# Editing a minibinder against a Thermoanaerobacter PIN domain

The target was a PIN domain from Thermoanaerobacter.

Target sequence: MKKIYLDTSVISFLEAHDAPDKMEITRKWWNKGRLYSQIYISELTLREIQNCPEPKRSKLLKELSSINFGYIKINKAIKSLAEHYVSQNIIPVKYKDDALHIAIATLSNCDIILSWNFKHMVKLKTIREVNNINRQLGYKTINIMAPSELIEKEGSD

Starting minibinder: QEKKDPDGMTEKEAEKKLKKYAKEQVKKGLTDSFIKGVIQFFLDSRDFSDLYDNALKWVKEAQ

All structures and effects on binding described here were computed by a prediction model, not measured in a laboratory.

## 1. Phe34→Leu and Gln40→Leu

With Phe34→Leu and Gln40→Leu, both in the binder's second helix, predicted affinity decreased relative to the starting design, which served as the reference. The model could not place either binder reliably on the target, so no contacts explained the difference.

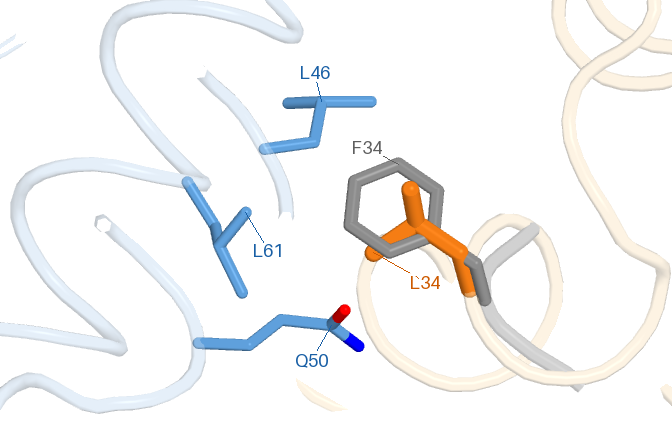
Phe34→Leu near target Leu46, Gln50 and Leu61, with the old binder overlaid on the new pose, the old side chain gray, the new one orange and target residues blue. In every panel, a dashed line is a polar contact in that particular model; a bond that most other predictions lack is treated as absent in the text.

## 2. Ser33→Met and Phe41→Gln

The variant carrying Ser33→Met and Phe41→Gln was predicted to bind worse than the reference. The second helix lost a hydroxyl and an aromatic ring, but with both poses uncertain, the cause was unclear.

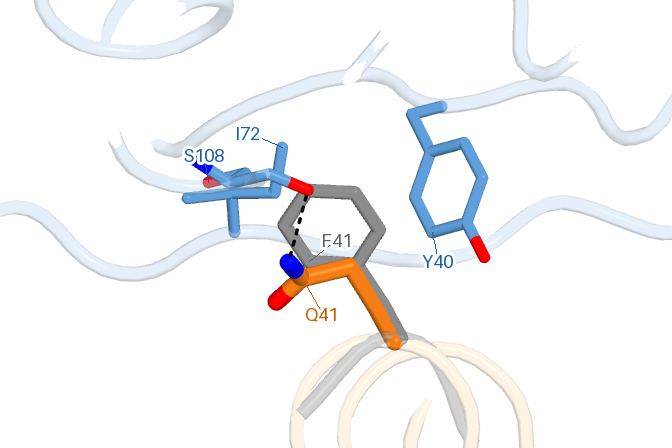
Phe41→Gln with target Tyr40, Ile72 and Ser108, the old binder overlaid on the new pose.

## 3. Gly37→Asn and Tyr52→Trp

Gly37→Asn in the second helix and Tyr52→Trp in the third made binding less likely, by the model. Both edits added bulk, and the variant still lacked a dependable pose.

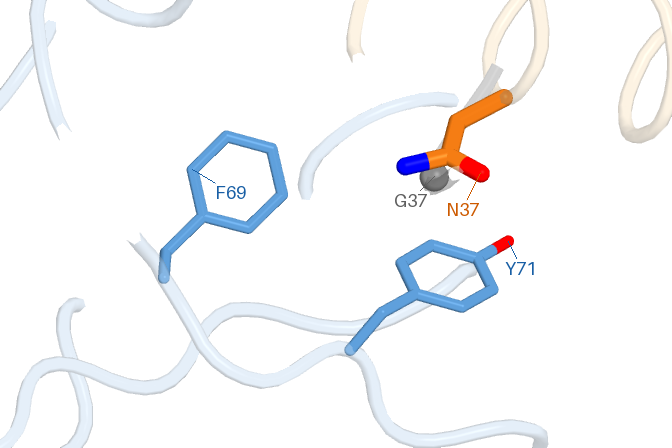
Gly37→Asn beside target Phe69 and Tyr71.

## 4. Phe41→His and Asp44→Glu

Predicted affinity decreased with Phe41→His and Asp44→Glu. These gave the second helix a more polar ring and a longer acidic side chain, but yielded no trustworthy contacts to interpret.

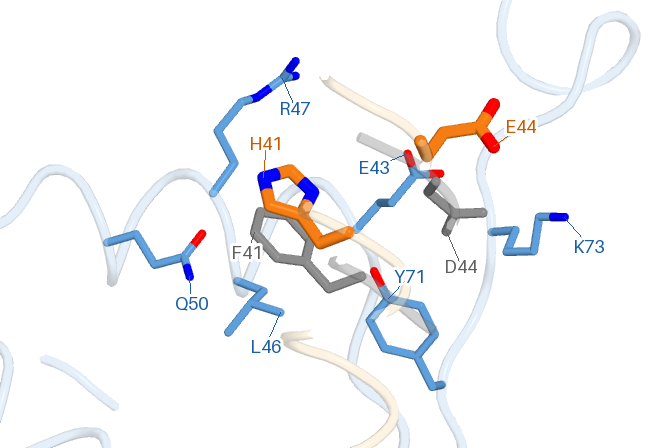
Phe41→His and Asp44→Glu with target Glu43, Leu46, Arg47, Gln50, Tyr71 and Lys73.

## 5. Asp44→Gly and Tyr52→Asn

Asp44→Gly paired with Tyr52→Asn was predicted to bind worse. Glycine and asparagine both tend to weaken helices, which may have mattered, though the pose remained unresolved.

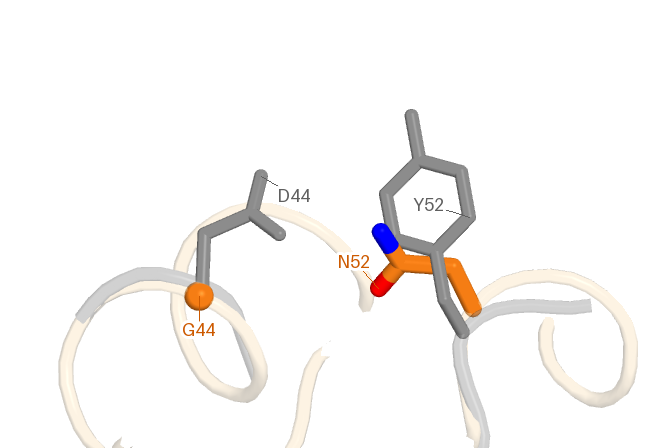
Asp44→Gly and Tyr52→Asn, with the old binder overlaid on the new pose and no target residue near enough to draw.

## 6. Leu30→Met and Thr31→Val

Leu30→Met and Thr31→Val, in the loop before the second helix, decreased predicted affinity. Valine resembles threonine without its hydroxyl, but no reliable pose showed whether that mattered. The starting design stayed the reference.

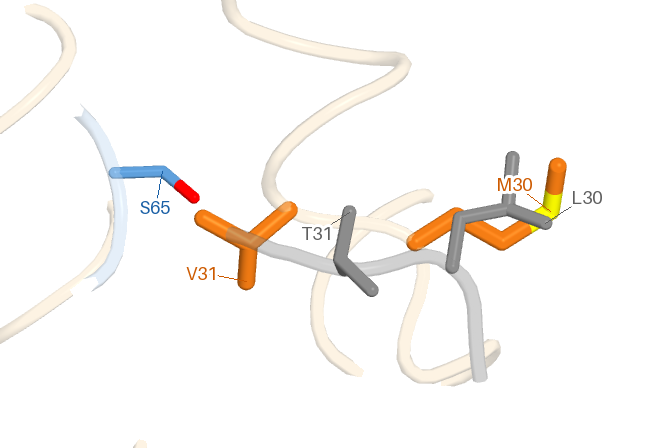
Leu30→Met and Thr31→Val near target Ser65, the old binder overlaid on the new pose.

## 7. Gly37→Ala and Gln63→Lys

With Gly37→Ala and Gln63→Lys, the binder was predicted to bind far better, and this variant became the reference. The model now placed it confidently, with Ala37 in the second helix resting against the target's Phe69 and Tyr71. Lys63, at the binder's C-terminus, made no consistent target contact.

Alanine was therefore the likelier cause, although the edits were never separated. It stabilizes a helix better than glycine and offers a small nonpolar surface to aromatic neighbors.

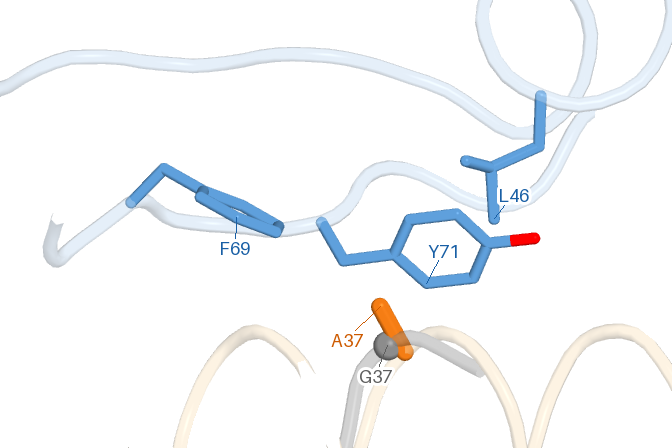
Gly37→Ala with target Leu46, Phe69 and Tyr71.

## 8. Phe34→Leu and Ala37→Leu

Phe34→Leu together with Ala37→Leu brought a large decrease in predicted affinity. The binder's Phe34 had lain against target Leu61, Leu64, Ser65 and Phe69, and leucine no longer reached Phe69. Leu37 still touched target Phe69 and Tyr71, but the pose shifted.

In the binder's loop, Leu30 left target Ser65, while Thr31 traded its hydrogen bonds to the Ser65 backbone for a different bond and closer packing with that residue. Binder Tyr52 gained a hydrogen bond to target Lys73. Plausibly, leucine was too small at 34, too large at 37, or both.

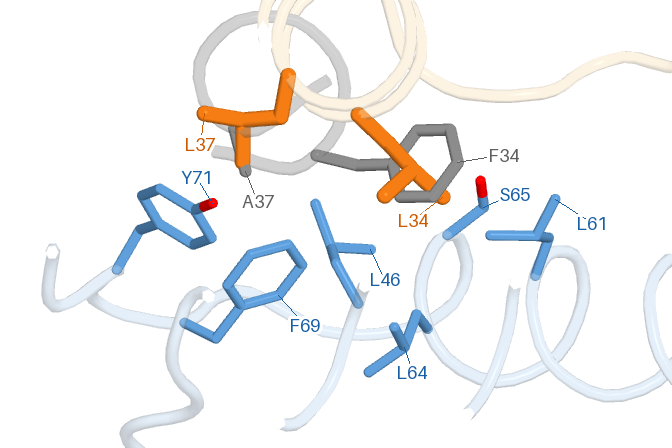
Phe34→Leu and Ala37→Leu with target Leu46, Leu61, Leu64, Ser65, Phe69 and Tyr71.

## 9. Ser33→Glu and Phe41→Met

By the model, Ser33→Glu with Phe41→Met was far less likely to bind, and the pose became uncertain. In the reference, binder Ser33 hydrogen-bonded to the backbone of target Ile67 and Phe69 and nestled against Asn68 and Phe69. Binder Phe41 covered Glu43, Leu46, Arg47 and Gln50 on a target helix. Glutamate probably could not mimic a short hydroxyl so close to the backbone, though methionine may also have contributed.

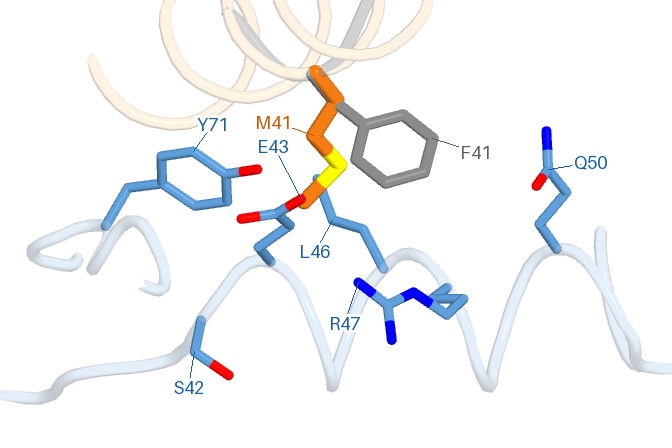
Phe41→Met with target Glu43, Leu46, Arg47 and Gln50, the variant overlaid on the reference pose.

## 10. Phe34→Leu and Phe41→Tyr

Predicted affinity decreased sharply with Phe34→Leu and Phe41→Tyr, and no convincing pose remained. Both phenylalanines of the second helix changed at once. The smaller residue at 34 may have underfilled the patch around target Leu61 and Phe69, or the added hydroxyl at 41 may have fitted poorly near target Leu46.

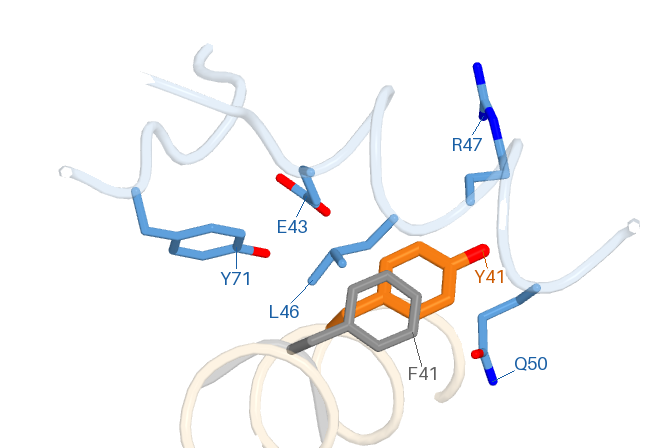
Phe41→Tyr with target Glu43, Leu46, Arg47, Gln50 and Tyr71.

## 11. Thr31→Val and Phe34→Leu

The combination of Thr31→Val and Phe34→Leu was predicted to bind far worse, and could not be placed reliably. Binder Thr31 had touched target Ser66 and Ile67, bonding to Ser65 backbone to backbone and using its hydroxyl to reach the main chain of Ser65 and Ile67. Valine cannot make those side-chain bonds, but its effect could not be separated from losing the ring at 34.

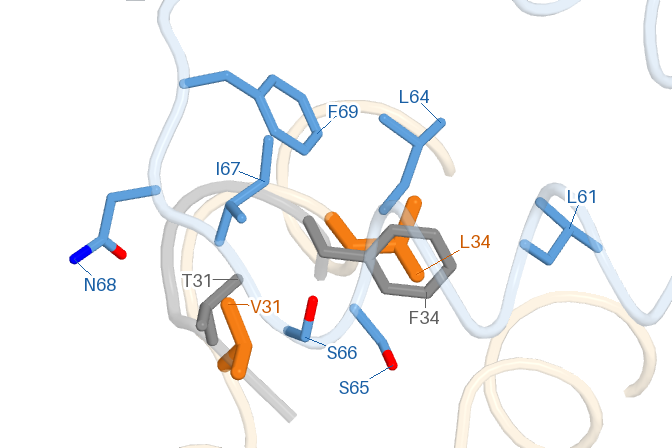
Thr31→Val and Phe34→Leu with target Leu61, Leu64, Ser65, Ser66, Ile67 and Phe69.

## 12. Leu30→Lys and Asp44→Ser

Leu30→Lys and Asp44→Ser increased predicted affinity, and this variant became the reference. Lys30 leaned on target Ser65 as leucine had. Binder Asp44 had formed a salt bridge with target Lys73 but also sat close to the like-charged Glu43, whereas Ser44 only grazed them.

Relief of that repulsion may have outweighed the lost salt bridge, although Lys30 could share the credit. Removing the charge had not sufficed in variant 5, which used glycine, also replaced Tyr52 and lacked Ala37.

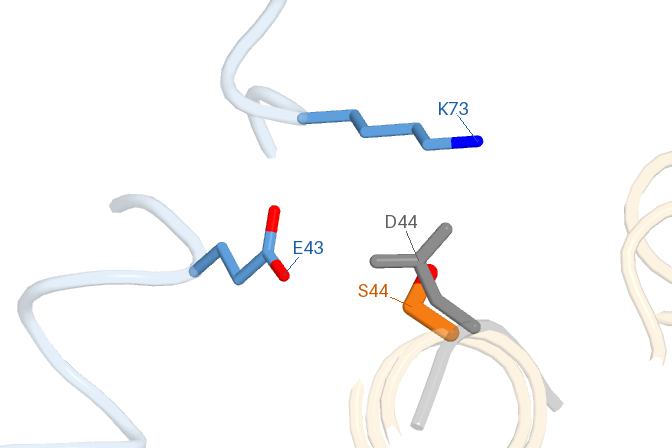
Asp44→Ser with target Glu43 and Lys73.

## 13. Lys30→Arg and Phe41→Leu

Lys30→Arg with Phe41→Leu left predicted affinity essentially unchanged, so the reference was retained. Arg30 kept the contact with target Ser65 and added a hydrogen bond to it. Leu41 still met target Glu43 and Leu46 but lost Arg47 and Gln50, and binder Gln40 came away from target Tyr71. Gains and losses may have cancelled, but an aromatic ring at 41 appeared dispensable in this setting.

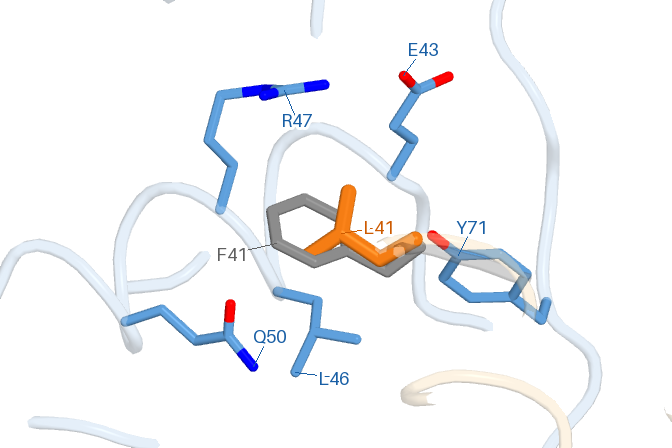
Phe41→Leu with target Glu43, Leu46, Arg47, Gln50 and Tyr71.

## 14. Lys30→Phe and Ala37→Arg

After Lys30→Phe and Ala37→Arg, binding was much less likely, by the model, and the pose was no longer dependable. A long, charged arginine probably could not fit where alanine had met target Phe69 and Tyr71. Position 30, beside target Ser65, had accepted varied side chains, though phenylalanine was not tested alone.

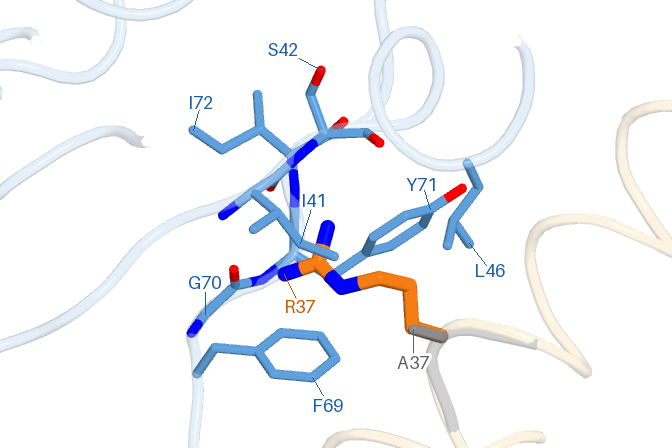
Ala37→Arg with target Leu46, Phe69, Gly70 and Tyr71, the variant overlaid on the reference pose.

## 15. Thr31→Tyr and Phe41→Tyr

Thr31→Tyr plus Phe41→Tyr was predicted to bind much worse, with no credible placement. Tyrosine at 31 kept a hydroxyl, but probably held it too far out to reproduce threonine's bonds to the backbone of target Ser65 and Ile67. Tyr41 was also suspect, having appeared in variant 10.

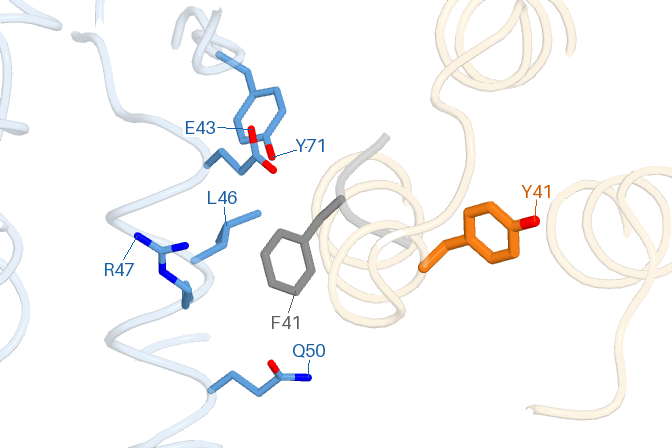
Phe41→Tyr with target Glu43, Leu46, Arg47 and Gln50, the variant overlaid on the reference pose.

## 16. Ala37→Tyr and Tyr52→Phe

Ala37→Tyr and Tyr52→Phe caused a large decrease in predicted affinity and left the pose uncertain. Binder Tyr52 had rested against target Lys73, and phenylalanine preserved its ring. Crowding at 37, against target Phe69 and Tyr71, seemed the likelier cause.

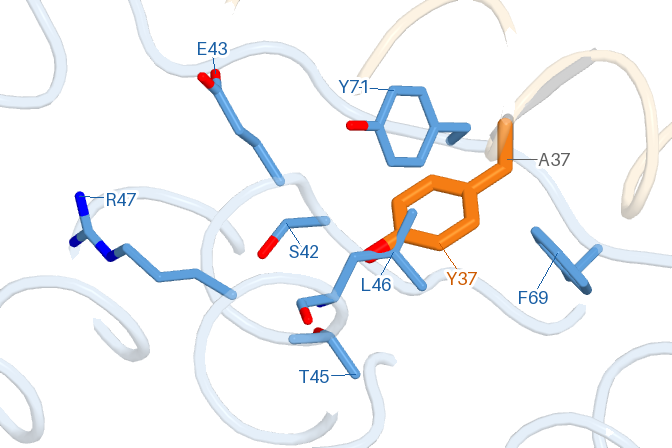
Ala37→Tyr with target Leu46, Phe69 and Tyr71, the variant overlaid on the reference pose.

## What this target wants from a binder

The best design was variant 12, carrying Leu30→Lys, Gly37→Ala, Asp44→Ser and Gln63→Lys. It had a confidently modelled interface and was predicted to bind far better than the start.

Final sequence: QEKKDPDGMTEKEAEKKLKKYAKEQVKKGKTDSFIKAVIQFFLSSRDFSDLYDNALKWVKEAK

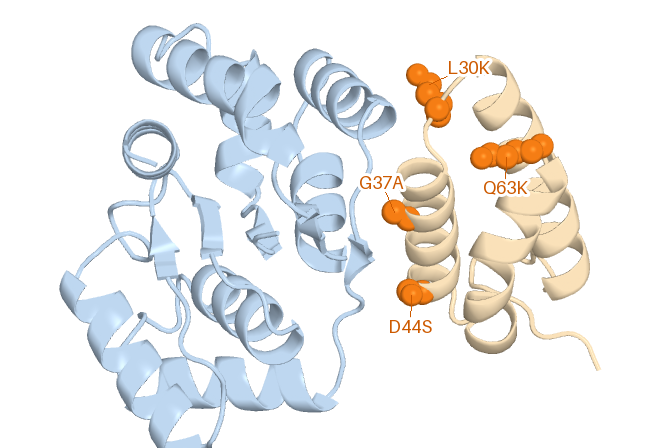
The final complex, with the target pale blue, the binder pale orange and side chains that differ from the start as orange spheres.

Since edits always came in pairs, preferences at single positions were inferred. The predictions favored short hydroxyl side chains, binder Thr31 and Ser33, bonding to exposed target backbone at Ser65, Ile67 and Phe69. Along the second helix, they favored Phe34 against target Leu61, Leu64 and Phe69, a small Ala37 against Phe69 and Tyr71, and a hydrophobic residue at 41 over Leu46, either phenylalanine or, alongside Arg30, leucine.

At the margins, the favored design had binder Lys30 beside target Ser65, Gln40 on Tyr71, Tyr52 on Lys73 and a neutral Ser44 near Glu43. The predictions argued against glycine or anything larger than alanine at 37, replacing Thr31 or Ser33, shrinking Phe34, polar groups at 41 and, more tentatively, an acidic residue at 44.